Scientist: A binder that buries aromatic and aliphatic side chains must also accommodate any charged groups it cuts off from water. This site on TrbH, a conjugal transfer protein from Legionellaceae, mixes all three across its strands and loops.

The target is: MKKLSVLLLVILLSSCTSMQYGNFTVASQSKDIYLAKDATSQLIRIYPPAQNTFYISQKVNDGFGINLIHEMRNKGYGVIENIQPRQKANFFYIVDEIKSGYHYRVSLYIGSQTLSRIYVKTKENIAPTSPWSHKE

The starting nanobody is: QVQLVESGGGLVQAGGSLRLSCAASGFTISGYFAAWYRQAPGKEREWVAAISSSGSQTKYADSVKGRFTISRDNAKNTVYLQMNSLKPEDTAVYYCYVQSRRSYWGQGTQVTVSA

Predicted starting complex, target first:
């Protein structure tokens, strides 16, 4: 068997390095800022900033990720980037285009927990189409 | 049973081409981000290519840009990696990856590129 922590283990536990990319949407400053602020608002509802430091397991060079880290730090979170090896990494994100040009999903993976929300984009606006989901 | 099964690996001469397939069973991949990773002997696993759940956005590692193409056929529940202009440095075990609530990895398929 392989313990759960070895979901990379049996074959692949040779270190599971940080995910290189996690944002699969066309860059848009207004969208990236909006999504980052909405994600940070949800994090605050669940993880008090003074009590939580997040160790990011991915390289962050996209507009969503840059804005997310900025917003989280502004709210008082400790955010440690470029964790290598993955000995403390406990946070990564995926921003996905689930319907081309129209529907996006933000997913935050925090330890064994997943937060996600779906958004619709029109020409001028972006808005959520669902509440935040919180799964363990 | 949820499974990802890679196929299409093998031995090929430098300059040649291979097409890898990753077939999912036990769940539908159309709602999920997918990617290919590879691991050469003695090295850490590295990301190769990724594709959005809709297929409209793709990204590639610099070492494979222009030579590899990731695609998906959501009706067939399958992700592909077309590898052209192969080099000995591309020799590795290639793994399919899908992230839903959990991370799913395939067992891997060996690609060997001889000079």
């Amino acid at each position: 068997m392989k313990k759960l922590s070895v979901l990379l283990l049996v074959i692949l536990l040779s270190s599971c390095t940080s995910m290189q990319y996690g944002n699969f949407t066309v860059a848009s400053q207004s969208k990236d800022i909006y999504l980052a602020k909405d994600a940070t608002s949800q994090l605050i509802r669940i993880y008090p900033p003074a009590q939580n430091t997040f160790y990011i397991s991915q390289k962050v060079n996209d507009g969503f990720g840059i804005n997310l880290i900025h917003e989280m730090r502004n709210k008082g979170y400790g955010v440690i980037e470029n964790i290598q090896p993955r000995q403390k990494a406990n946070f990564f994100y995926i921003v996905d285009e689930i319907k081309s040009g129209y529907h996006y999903r933000v997913s935050l993976y925090i330890g064994s927990q997943t937060l996600s929300r779906i958004y619709v984009k029109t020409k001028e606006n972006i808005a959520p189409t669902s509440p935040w989901s919180h799964k363990e | 049973q949820v499974q990802l099964v890679e196929s299409g690996g093998g031995l090929v001469q430098a300059g040649g081409s291979l097409r890898l397939s990753c077939a999912a069973s036990g769940f539908t991949i159309s709602g999920y981000f997918a990617a290919w990773y590879r691991q050469a002997p003695g090295k850490e696993r590295e990301w190769v290519a990724a594709i959005s759940s809709s297929g409209s956005q793709t990204k590639y590692a610099d070492s494979v840009k222009g030579r590899f193409t990731i695609s998906r056929d959501n009706a067939k529940n399958t992700v592909y990696l077309q590898m052209n202009s192969l080099k000995p440095e591309d020799t590795a075990v290639y793994y399919c990856y899908v992230q839903s609530r959990r991370s799913y990895w395939g067992q891997g398929t060996q690609v060997t590129v001889s000079a």

Colleague: Structures and binding effects here are all computed, not measured. Numbering runs sequentially along each chain, without an antibody scheme. Each mutant is built on and compared with the working design, the best nanobody so far.

Scientist: How does S54->R in CDR2 compare with the start?

Colleague: It probably underperforms. A small hydroxyl gives way to a long cation, but neither version docks reliably, so contacts cannot explain why.

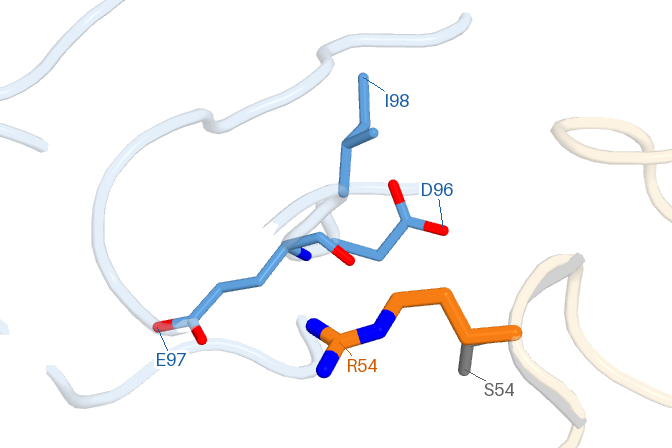
S54->R near target D96, E97 and I98, with the old binder laid onto the new pose, the old side chain gray, the new orange and target residues blue. Throughout, dashed lines are the polar contacts of just the one model drawn; a bond that most other predictions lack is treated as absent in the text.

Scientist: Do I51->L in CDR2 and R101->K in CDR3 tend to improve or spoil binding?

Colleague: They tend to spoil predicted binding. Both are conservative, and the binder's placement stays uncertain.

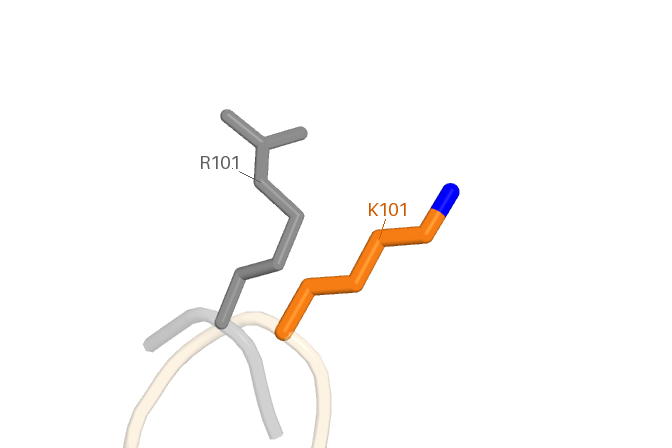
R101->K, with the old binder laid onto the new pose and no target residue close enough to draw.

Scientist: Are G31->R in CDR1 and Q99->Y in CDR3 harmful or helpful?

Colleague: Harmful, by prediction. Both loops gain bulk without finding a dependable fit.

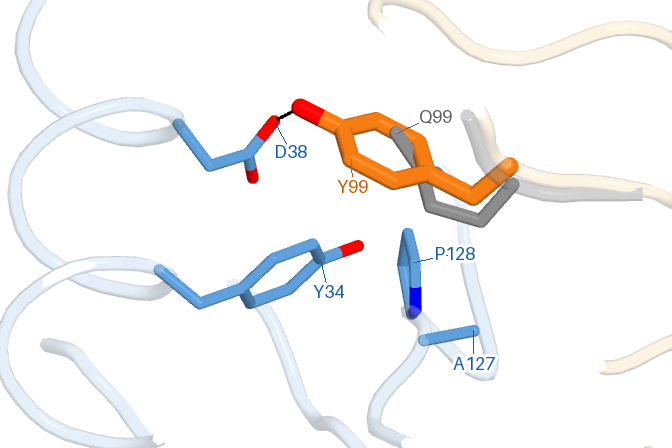
Q99->Y overlaid in the new pose, near target Y34, D38, A127 and P128.

Scientist: Evaluate S53->G in CDR2 with Y97->L and S100->R in CDR3.

Colleague: This mutant probably falls short of the working design. It adds flexibility and charge and removes a ring, with no trustworthy interface to interpret.

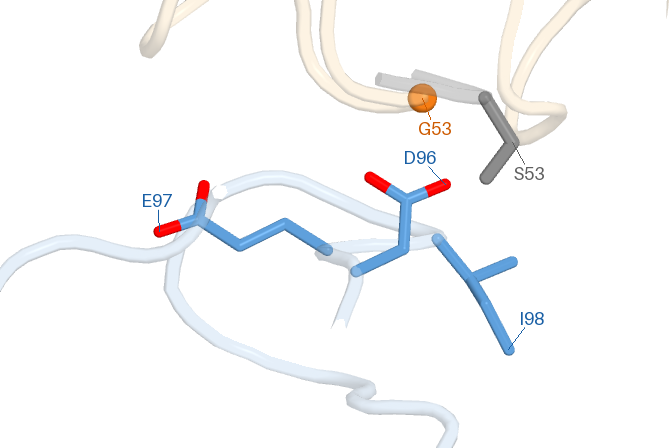
S53->G near target D96, E97 and I98.

Scientist: Does K59->D in CDR2 improve or spoil binding?

Colleague: It is expected to spoil it. The charge reverses, but the docking is too uncertain to identify a partner.

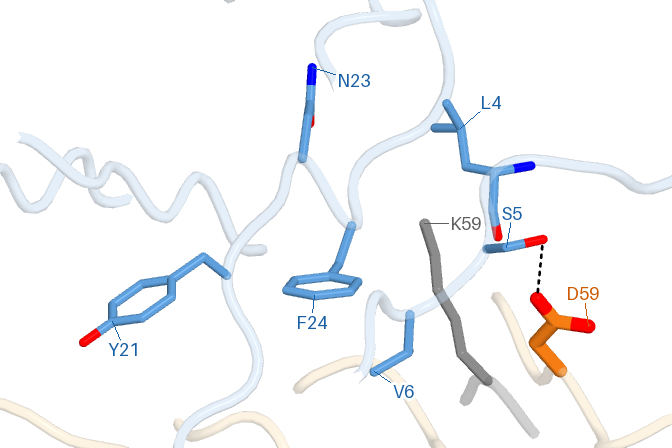
K59->D with target residues including Y21, N23 and F24.

Scientist: Do S52->L and S56->K in CDR2 help or harm?

Colleague: They harm, in the predictions. Two serines become larger, one greasy and one cationic, and no clear binding mode emerges.

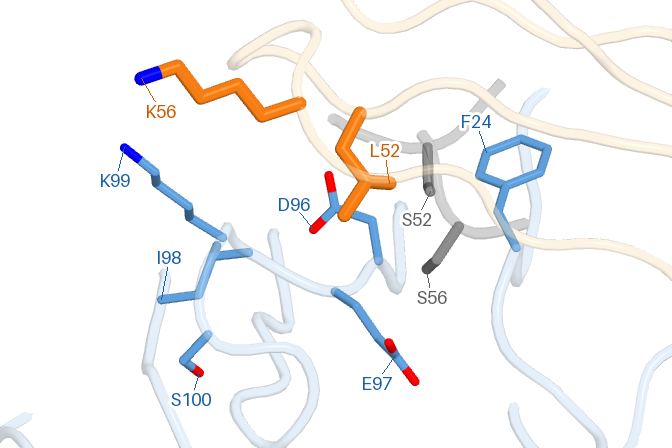
S52->L and S56->K near target F24 and D96 through S100.

Scientist: How does F33->Y in CDR1 fare with A50->R and S54->L in CDR2?

Colleague: It probably does worse. All three side chains grow, and the complex remains unresolved.

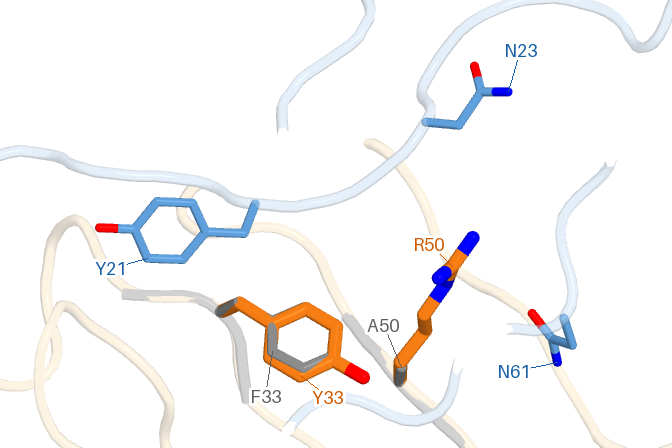
F33->Y and A50->R overlaid in the new pose, near target Y21, N23 and N61.

Scientist: Tell me whether A50->M, I51->V and S54->L improve or spoil binding.

Colleague: They are predicted to spoil it. This greasier CDR2 still has no convincing place on the target.

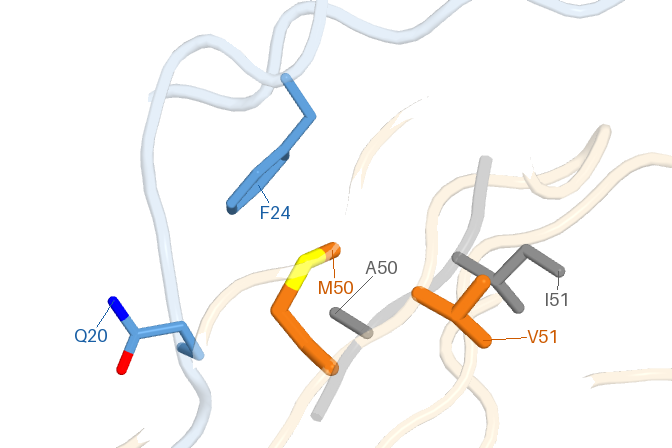
A50->M and I51->V near target Q20 and F24.

Scientist: Is I51->H in CDR2, with Y97->S and R101->Y in CDR3, harmful or helpful?

Colleague: Harmful, as modelled. Two positions become more polar and a third trades its charge for a ring, but the pose is too doubtful to suggest a cause.

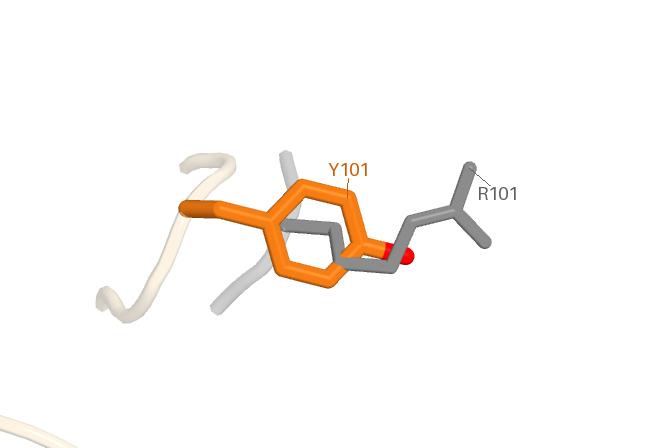
R101->Y, with the old binder laid onto the new pose and no target residue near enough to show.

Scientist: How does F33->I in CDR1 compare with the working design?

Colleague: It probably does better, and the mutation carries forward. A credible pose appears, with binder I33 against target F24 and D96. A compact, branched side chain may fit where the rings of phenylalanine and tyrosine do not, though tyrosine comes only with other mutations.

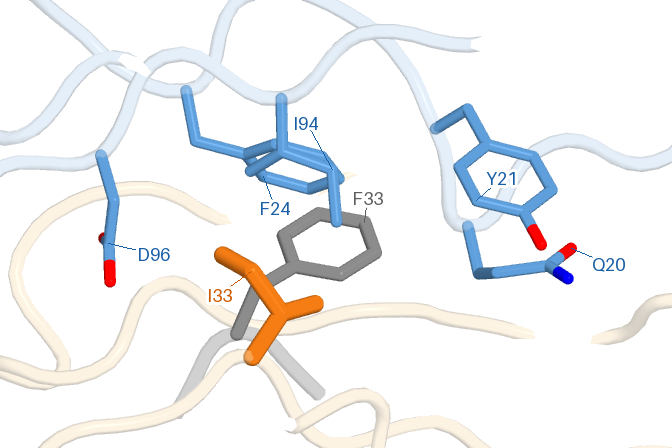
F33->I among target Q20, Y21, F24, I94 and D96.

Scientist: Do Q99->M, S100->G and S103->R in CDR3 tend to improve or spoil binding?

Colleague: They greatly improve predicted binding, and all three carry forward. Binder Q99 touches only target I94, whereas M99 reaches target M19, F92, I94 and Y109, a hydrophobic cluster that should suit a flexible, nonpolar chain. Neither serine has a steady partner, but the G100 backbone hydrogen-bonds to target Y109, while R103 lies against that ring and bonds to the target's G111 backbone.

The pose also shifts, bringing binder W47 and K59 onto target Y21, and binder W105 onto target T17. No single mutation can take the credit.

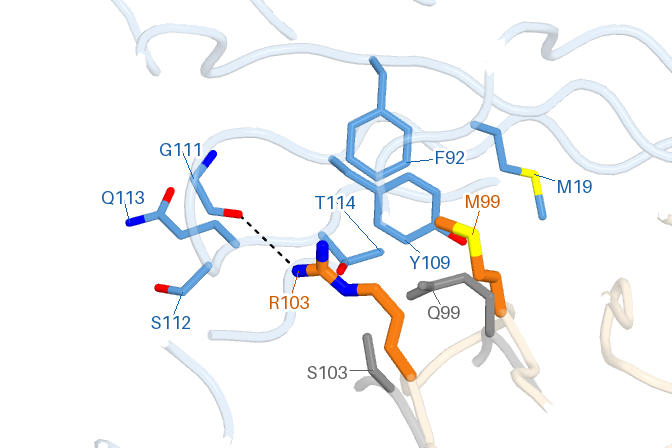
Q99->M and S103->R with target residues including M19, F92, Y109 and G111.

Scientist: Are A50->S in CDR2 and Y97->F in CDR3 harmful or helpful?

Colleague: Very harmful, by prediction. Binder A50 rests against target Y21 and F24, while binder Y97 only grazes target T17, and the mutant no longer docks reliably. A hydroxyl may be costly to bury beside those rings, but either mutation could be responsible.

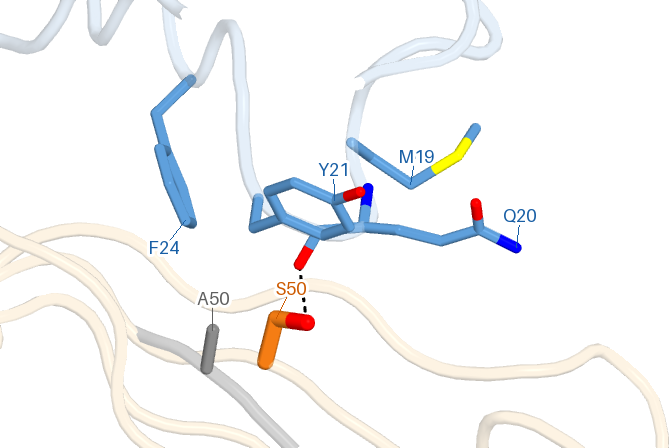
A50->S near target M19, Q20, Y21 and F24.

Scientist: Evaluate I33->F, S52->R and Y97->D, one in each CDR.

Colleague: They probably underperform the working design by a wide margin. The defined pose disappears, and with it binder I33's packing against target F24, I94 and D96, and binder S52's against F24. That fits the earlier preference for isoleucine, although the bulky arginine or new acid may contribute.

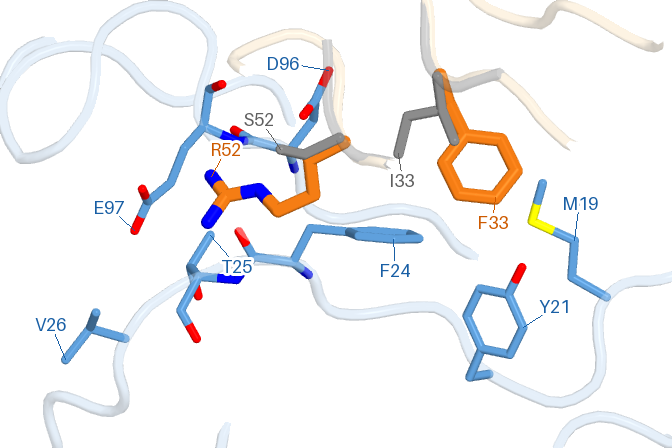
I33->F and S52->R laid onto the earlier pose, with target residues including Y21, F24 and D96.

Scientist: Do I33->L in CDR1 and I51->L in CDR2 improve or spoil binding?

Colleague: They spoil predicted binding badly. Binder L33 keeps target F24 and I94 but trades D96 for Y21, while position 51 just brushes F24 either way. Binder K59 leaves target Y21, and binder G100 loses its bond to target Y109. Binder R101 moves away from the like-charged target K135, apparently without compensating. Since these mutations only change branching, shape seems to matter beyond hydrophobicity.

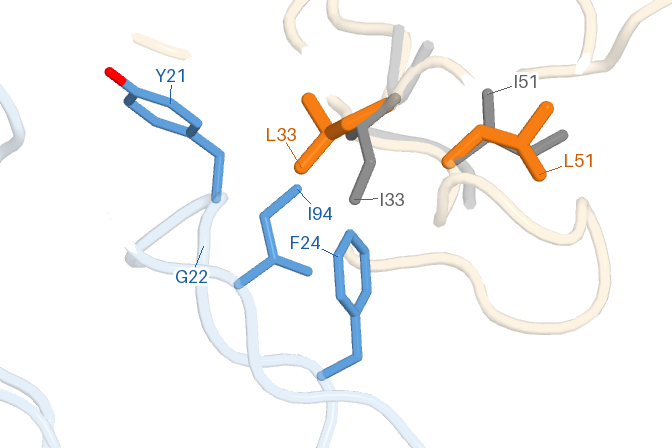
I33->L and I51->L overlaid in the new pose, near target Y21, G22, F24 and I94.

Scientist: Do S52->K in CDR2 and R103->K in CDR3 help or harm?

Colleague: They are expected to do severe harm, leaving no reliable pose. Lysine may crowd target F24 where serine fits. At binder position 103 it keeps the charge but lacks the flat guanidinium, which may suit target Y109 and the G111 backbone.

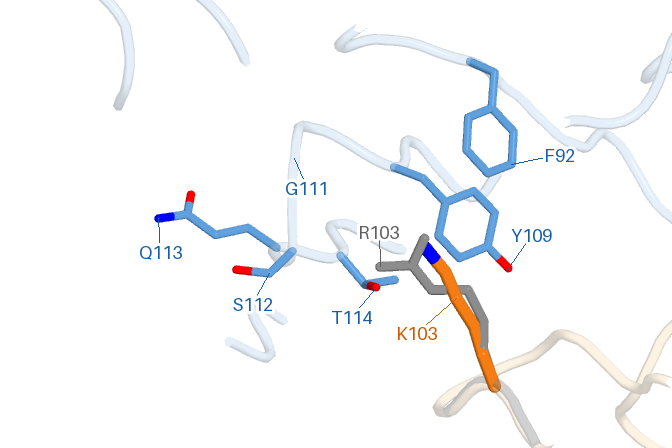
R103->K laid onto the earlier pose, with target residues including F92, Y109 and G111.

Scientist: How do S53->R in CDR2 and Y97->I in CDR3 compare with the working design?

Colleague: They probably outperform it by far, and both are kept. Binder S53 hydrogen-bonds to target D96 and the E97 backbone. R53 retains the backbone bond to D96, adds a salt bridge with it, and lies along target I94, D96 and R105. It also hydrogen-bonds to target S107, Y109 and the R105 backbone, which plausibly outweighs sitting near R105's positive charge.

The pose shifts, and binder Q57 gains bonds to the backbones of target F24 and E97. Binder S52 meets target D96 as I33 leaves it, and bonds from binder G31 to target R105 and binder S56 to the target E97 side chain are lost. Binder I97 has no lasting contact, but removing its ring could still contribute.

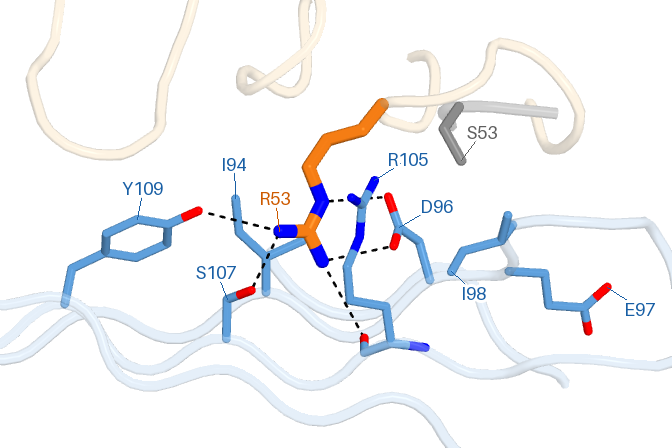
S53->R with target residues including I94, D96, R105, S107 and Y109.

Scientist: Does S52->H in CDR2 tend to improve or spoil binding?

Colleague: It greatly spoils predicted binding. Serine sits against target F24 and D96, and with histidine the docking becomes uncertain. This lone mutation suggests there is little room, consistent with the mutants carrying leucine, arginine or lysine here.

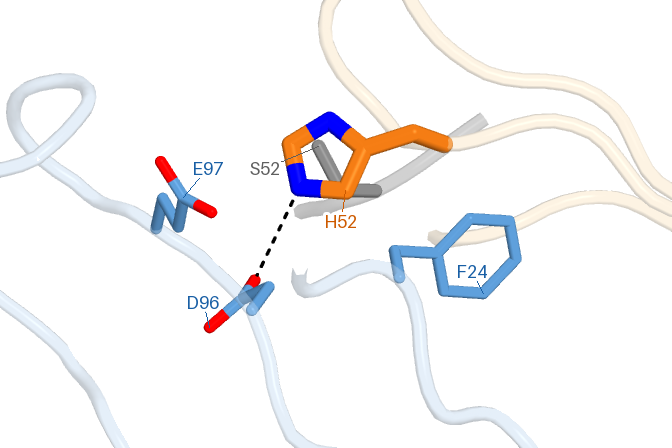
S52->H near target F24, D96 and E97.

Scientist: Are S52->D in CDR2 and G100->S in CDR3 harmful or helpful?

Colleague: Very harmful, as modelled, and no dependable pose remains. Aspartate may repel target D96. Binder G100 now only skims target F92, I94 and Y109, but may permit a loop shape that serine disfavors. The two effects cannot be separated.

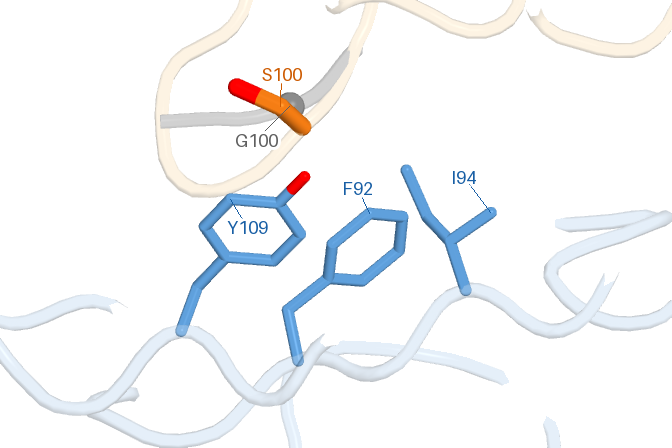
G100->S laid onto the earlier pose, near target F92, I94 and Y109.

Scientist: Which design is best overall?

Colleague: The one carrying F33->I, S53->R, Y97->I, Q99->M, S100->G and S103->R. It is predicted to bind far better than the start, with a confidently modelled interface.

Its sequence is: QVQLVESGGGLVQAGGSLRLSCAASGFTISGYIAAWYRQAPGKEREWVAAISRSGSQTKYADSVKGRFTISRDNAKNTVYLQMNSLKPEDTAVYYCIVMGRRRYWGQGTQVTVSA

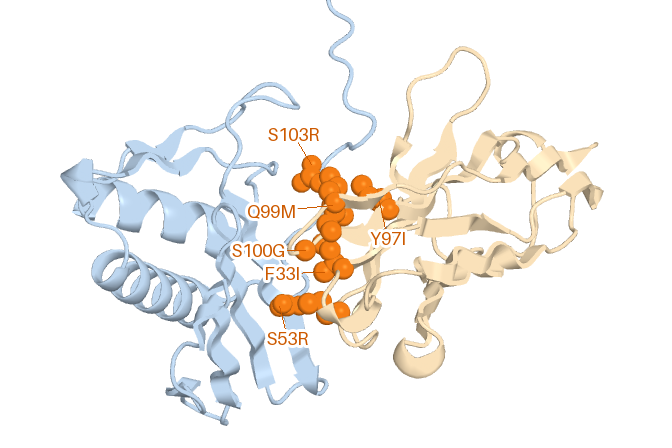
The final complex, with the target pale blue, the binder pale orange and side chains that differ from the start as orange spheres.

Scientist: What does this target want from a binder?

Colleague: The predictions favor well-shaped nonpolar side chains on its hydrophobic patches: isoleucine at binder position 33 against target F24 and I94, and methionine at 99 against target M19 and F92, followed by glycine. They favor arginine at 53, reaching target D96, S107 and Y109, and at 103, which ends up bonding to the target's S57 backbone. Binder W47 and K59 cover target Y21, while binder S54, S56 and Q57 bond to the target's E97 backbone.

They also favor keeping binder A50 and S52 small beside target F24. They argue against bulk or charge at 52, a ring or leucine at 33, and possibly polarity at 50. Among these cautions, only those against a ring at 33 and bulk at 52 have support from single mutations.